# Tuning a minibinder against ribosomal protein L24e

The starting design is a 93-residue minibinder that lays its second strand alongside a strand of the archaeal 50S ribosomal protein L24e, with its second helix resting against the same region.

Target: MPKCTFCGNELTKGTGKMFVHTSGKIDFFCSSKCEKNMLELKRKPLNVRWTQEYRREHKKGINIEAKAESGTEQKAQPKSSGGKK

Starting binder: SDDDEDELLAKAPSDAMKAEILAKRPVSLEDVAEIVKEIIRRLAKSGLRPAALLERDDEDENKFKLNIYRADKDTFREIVRMLRENGFVVKVN

Predicted complex (target, then binder):
Amino acid sequence: MPKCTFCGNELTKGTGKMFVHTSGKIDFFCSSKCEKNMLELKRKPLNVRWTQEYRREHKKGINIEAKAESGTEQKAQPKSSGGKK
Amino acid sequence: SDDDEDELLAKAPSDAMKAEILAKRPVSLEDVAEIVKEIIRRLAKSGLRPAALLERDDEDENKFKLNIYRADKDTFREIVRMLRENGFVVKVN
């Protein structure tokens, strides 16, 4: 399923707007709001509070400190308490 | 099931596409986008840099709105010509 390039919401196949870049990359927009924000107003999704990209980037900072325990560790604990498995 | 898409995807966009548009079901937005992408790709080989915004018409599911960006008059005219070669009826707004 494609997602809106600006807001990040999923699109139904065959709906919305498609922007075809010179390179052949295709951007998807769910509505005129997203299209105008990206193409006319030249806004970045990261700078717009109601987008999924903004919300993911500005969630609680657990991921910053959890980098050592989730991204690179191969056996973080699946669900039980501590490491006493 | 997803096999009902194979017939449409296998067809070339010239005369076969015209017959299909007139005789069967509405052409998908994605199929039109692929034709537009090919047109843009060919112009990019010549050093031109156009881009396009494609959407389906509100009132007729067989019609599409296409806005062209970064195209001078000659480039725009060429895009229209290439669309007509692919079987589209093009009205310039």

All structures and binding outcomes here are computed, and none has been measured.

Binder A52 and L54 form backbone hydrogen bonds with target V20 and M18. Helix residues L29, E30 and A33 cover target M18, while V36, K37 and I40 cover target V20. Binder loops hydrogen-bond to target T22. Each design applies its swaps to the template, the best binder so far.

## 1. L53N+R70E

Binder L53 touches target K17, F19, F29 and E35, and R70 hydrogen-bonds to target T22. Is L53N+R70E tolerated without loss of affinity?

No, predicted affinity falls. The design has no reliable pose, so its contacts are unknown. Losing a hydrophobic side chain or reversing a charge could each be responsible.

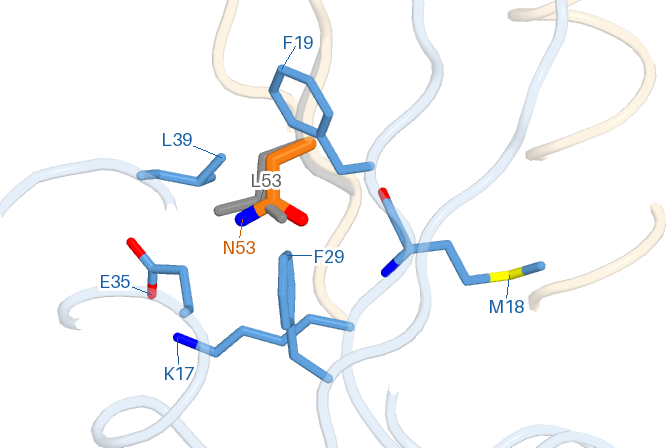
L53N, overlaid on the earlier pose near target K17, F19, F29 and E35, with the old side chain gray, the new orange and the target blue. Throughout, dashed lines are the polar contacts of just the one model drawn; the description keeps to bonds found in a majority of the models.

## 2. P13Y+K37R

Binder P13, in the first helix, has no steady target contact; K37 touches target V20 and G24. Is P13Y+K37R a stronger binder or a weaker one?

Much stronger, by prediction, and it becomes the template. Y13 hydrogen-bonds to target E35 and lies against E35 and E40, while R37 adds target I26. Either swap could contribute, though tyrosine's reach opens a new patch on the target's helix.

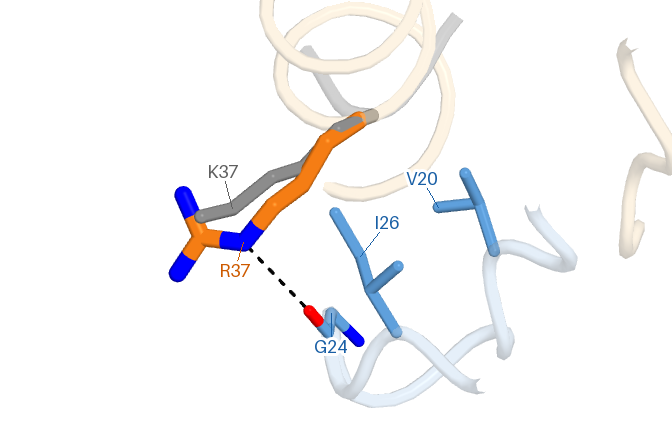
K37R beside target V20, G24 and I26.

## 3. R37K

Binder R37 touches target V20, G24 and I26. Would R37K be preferred over the template?

No, the two are predicted to bind about equally, and R37 stays. Lysine gives up target I26 at no evident cost, which points to P13Y as the source of the earlier gain.

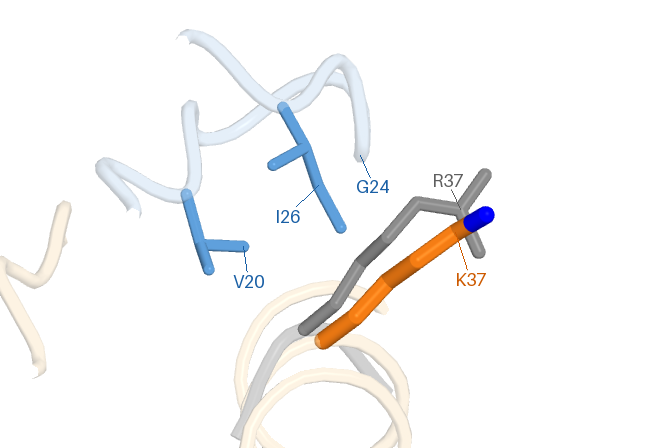
R37K near target V20, G24 and I26, with the old binder overlaid on the new pose.

## 4. Y13N+E55Q

Binder Y13 engages target E35 and E40, and strand residue E55 forms a salt bridge with target K17. True or false: Y13N+E55Q costs some binding.

True, in the prediction. N13 only grazes target K42, and neutral Q55 touches target K17 without a salt bridge. Both losses may matter.

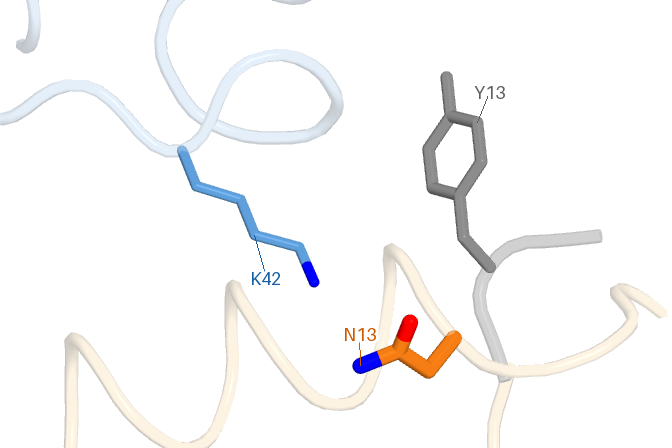
Y13N near target K42, with the old binder overlaid on the new pose.

## 5. P50R+E55M

Binder P50 hydrogen-bonds through its backbone to target T22, and E55 pairs with target K17. Should we worry about P50R+E55M?

Yes, binding is predicted to worsen sharply. R50 still bonds to target T22, but binder R49 and R70 lose their hydrogen bonds there, and M55 cannot form the salt bridge. A disturbed loop and a missing charge are both plausible causes.

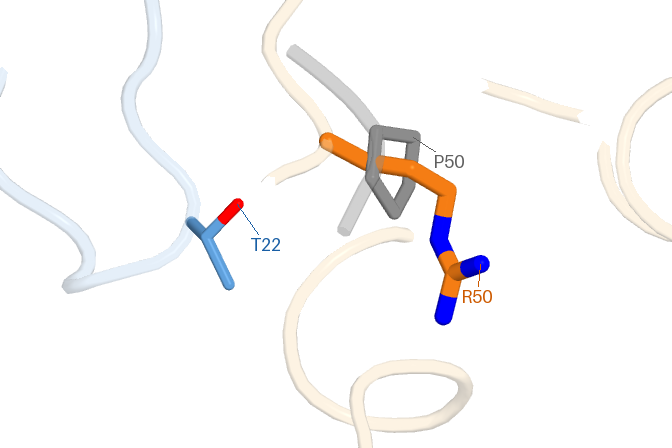
P50R beside target T22.

## 6. L53Y

In this template, binder L53 touches target K17, F19 and E35. Is L53Y tolerated?

No, predicted affinity drops steeply. Y53 touches the same residues, though binder A33 loses target M18. The contacts explain little; this site may suit leucine's size and nonpolar character.

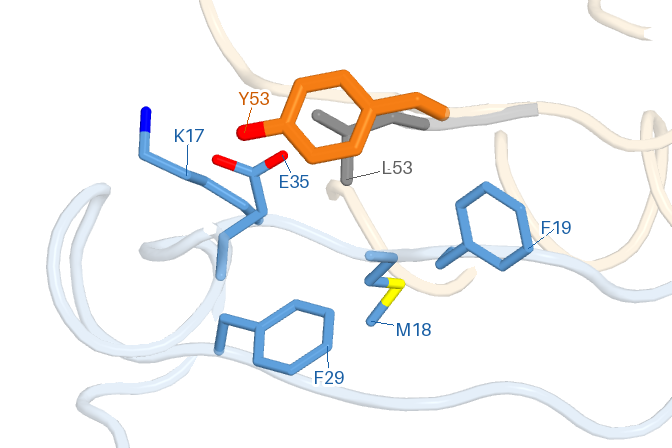
L53Y among target K17, F19, F29 and E35.

## 7. E5D

Binder E5, in the first helix, touches target H21 and hydrogen-bonds to the target's T22 backbone. Does E5D bind more strongly or more weakly?

Neither; predicted binding is about equal, and E5 stays. The shorter aspartate makes no steady contact, suggesting these interactions contribute little.

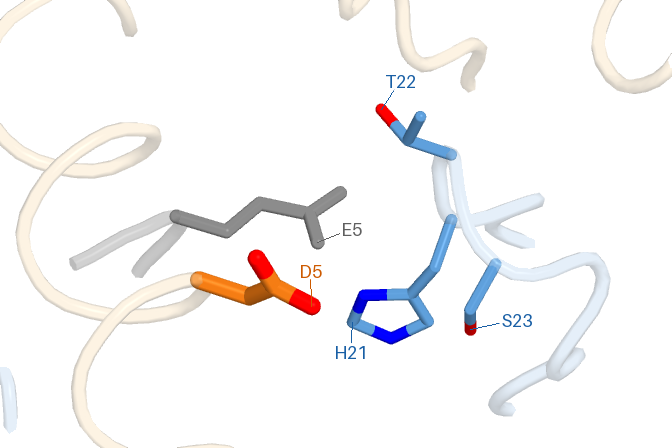
E5D near target H21, T22 and S23.

## 8. A33F

Binder A33, in the second helix, touches target M18. Would A33F be preferred over the template?

Yes, it is predicted to bind better and becomes the template. F33 spans target M18, F19, V20 and I26. The ring probably covers hydrophobic surface that alanine leaves open, outweighing the contacts binder R37 and I40 lose with target G24 and T22.

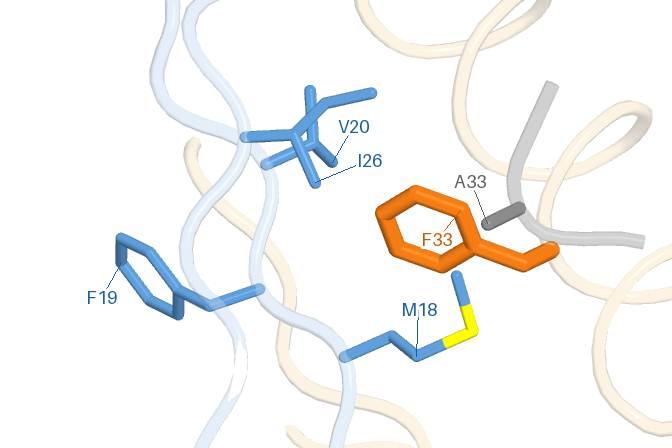
A33F against target M18, F19, V20 and I26.

## 9. Y13N

Binder Y13 now lies against target E35, L39 and E40, hydrogen-bonding to E35. True or false: Y13N alone costs binding.

True, and the predicted loss is large. N13 has no steady contact, and binder A10 loses target K42. Asparagine is probably too short to replace either the ring or its hydroxyl.

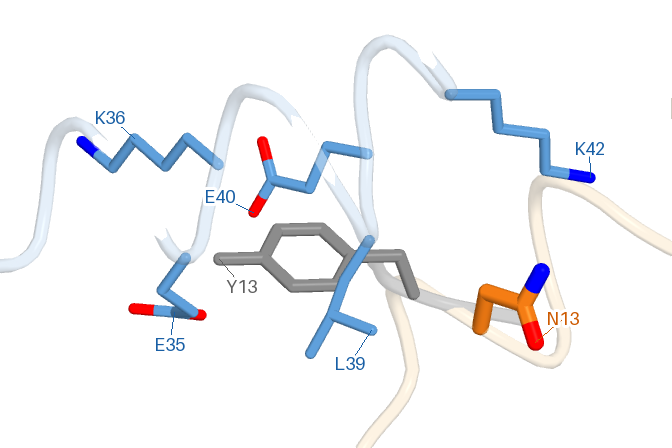
Y13N near target E35, L39, E40 and K42.

## 10. L22F+P50V

Binder L22, in the first strand, has no steady target contact; P50's backbone bonds to target T22. Is L22F+P50V cause for concern?

Yes, modelled binding worsens. Binder F22 stays clear of the target, V50 merely brushes target V20, H21 and T22, and binder L29 and E30 leave target M18. Proline may hold the loop in shape, although neither swap is isolated.

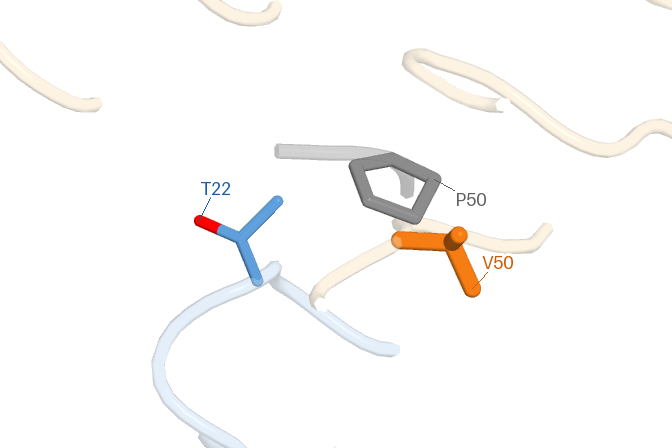
P50V beside target T22.

## 11. A44R+N62L

Binder A44, in the second helix, grazes target T22; loop residue N62 has no steady contact. Is A44R+N62L tolerated?

No, predicted affinity falls. R44 hydrogen-bonds to the backbone of target T22 and S23, while L62 remains uninvolved. Binder L29 and E30 again leave target M18, so the new bonds may come with a less favorable seating of the helix.

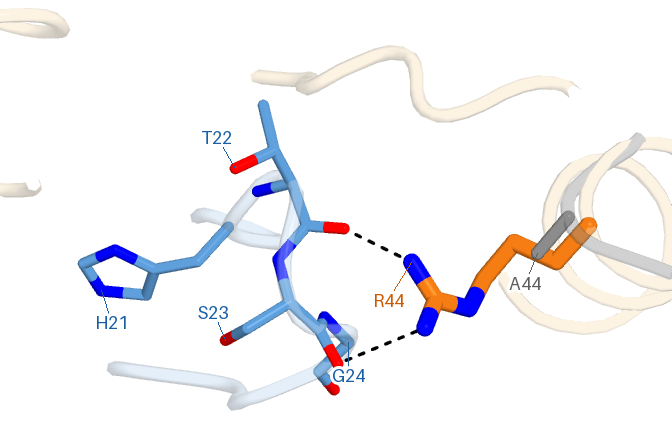
A44R near target T22, S23 and G24, with the old binder overlaid on the new pose.

## 12. D6Q+L29S

Binder D6 forms a salt bridge with target K44, and L29 touches target G14 and M18. Is D6Q+L29S stronger or weaker?

Far weaker, by prediction. Q6 only skims target M38 and L39. S29 hydrogen-bonds to the target's G14 backbone but no longer reaches M18. That bond seems poor compensation for a lost charge pair and less hydrophobic cover.

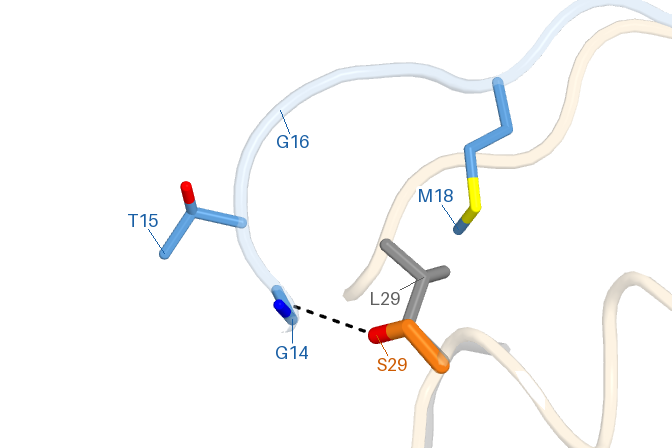
L29S near target G14 and M18.

## 13. A10L

Binder A10, in the first helix, touches target K42. Would A10L be preferred?

No, the template is predicted to bind better. L10 keeps target K42 and adds E40, so no lost contact explains this. A bulky nonpolar group may sit poorly between charged side chains.

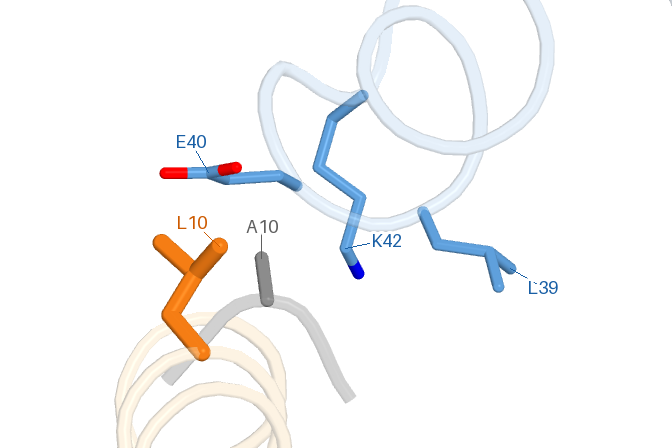
A10L near target L39, E40 and K42.

## 14. E7D+L54M

Binder E7 lies against target K42 and forms a salt bridge with it; L54 pairs backbones with target M18. True or false: E7D+L54M costs binding.

True, predicted binding declines. The salt bridge and backbone bond both survive, but D7 no longer lies along the lysine. That modest change leaves the cause uncertain.

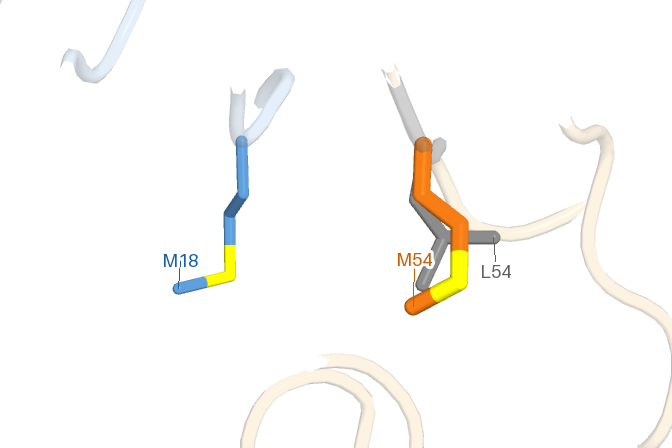
L54M beside target M18.

## 15. L9N+A44L

Binder L9 touches target F19 and L39, and A44 grazes target T22. Should L9N+A44L worry us?

Yes, binding is expected to worsen. N9 loses both hydrophobic contacts, and L44 only skirts target H21 through G24. Binder L8 moves onto target F19, while L29 and E30 leave target M18, suggesting both helices settle less favorably.

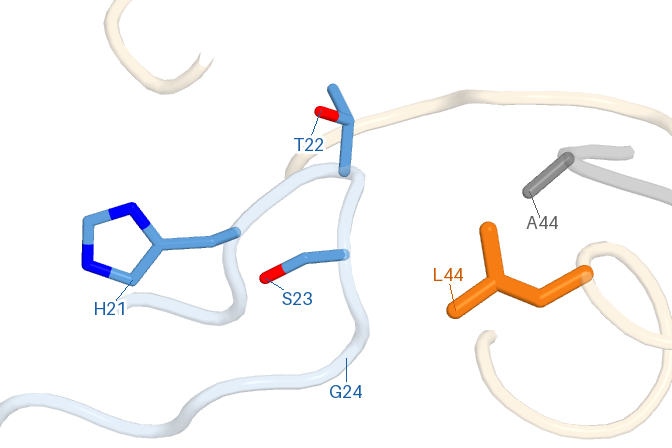
A44L near target H21, T22, S23 and G24.

## 16. L48M+L54M

Binder loop residue L48 brushes target T22, and L54 pairs with target M18. Is L48M+L54M tolerated?

No, predicted affinity falls sharply. M48 has no steady contact and M54 keeps the backbone bond, which hardly explains so large a loss. Both designs containing L54M fare worse, so the leucine may support the binder's own fold.

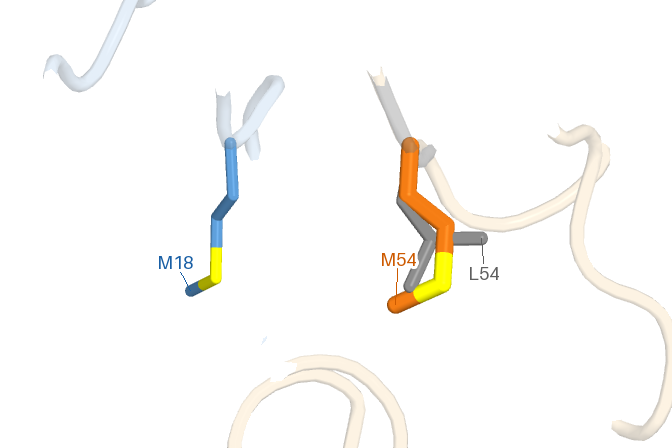
L54M beside target M18.

## 17. L29M+A51L

Binder L29 touches target G14 and M18, and strand residue A51 touches target F19. Is L29M+A51L stronger or weaker?

Much weaker, in the prediction. Both keep their partners, with M29 adding target K17 and L51 adding target H21. The contacts do not account for the loss, though extra bulk beside the paired strands could cause crowding.

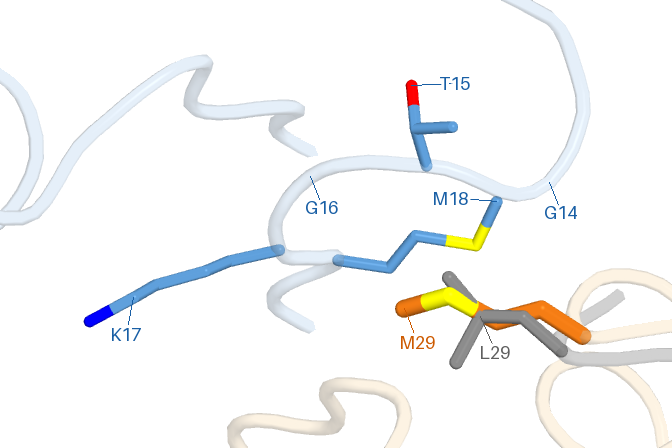
L29M near target G14, K17 and M18.

## The best design and what the target favors

Design 8, carrying P13Y+K37R+A33F, is the best overall. Its modelled interface is confident, and it is predicted to bind far better than the start.

Final binder: SDDDEDELLAKAYSDAMKAEILAKRPVSLEDVFEIVREIIRRLAKSGLRPAALLERDDEDENKFKLNIYRADKDTFREIVRMLRENGFVVKVN

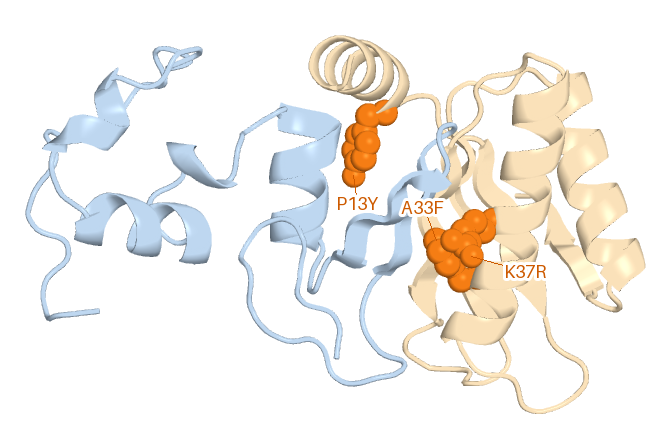
The final complex, with the target pale blue, the binder pale orange and side chains that differ from the start as orange spheres.

The predictions favor two aromatic anchors on the binder: tyrosine at 13, hydrogen-bonding to target E35 beside L39 and E40, and phenylalanine at 33, covering target M18, F19, V20 and I26. Between them, binder A52 and L54 pair with the target's strand, and leucine is preferred to tyrosine at 53. Binder position 37 accepts lysine or arginine, and position 5 either acidic residue, at least before A33F.

Evidence from paired swaps is less certain, but favors keeping binder D6, E7 and E55 opposite target K44, K42 and K17, leucines at binder 9, 29 and 54, and the binder's P50 and R70 at target T22. The predictions argue against shrinking binder Y13, enlarging A10 and, more tentatively, enlarging A44 or A51: added contacts at those alanines accompany weaker computed binding.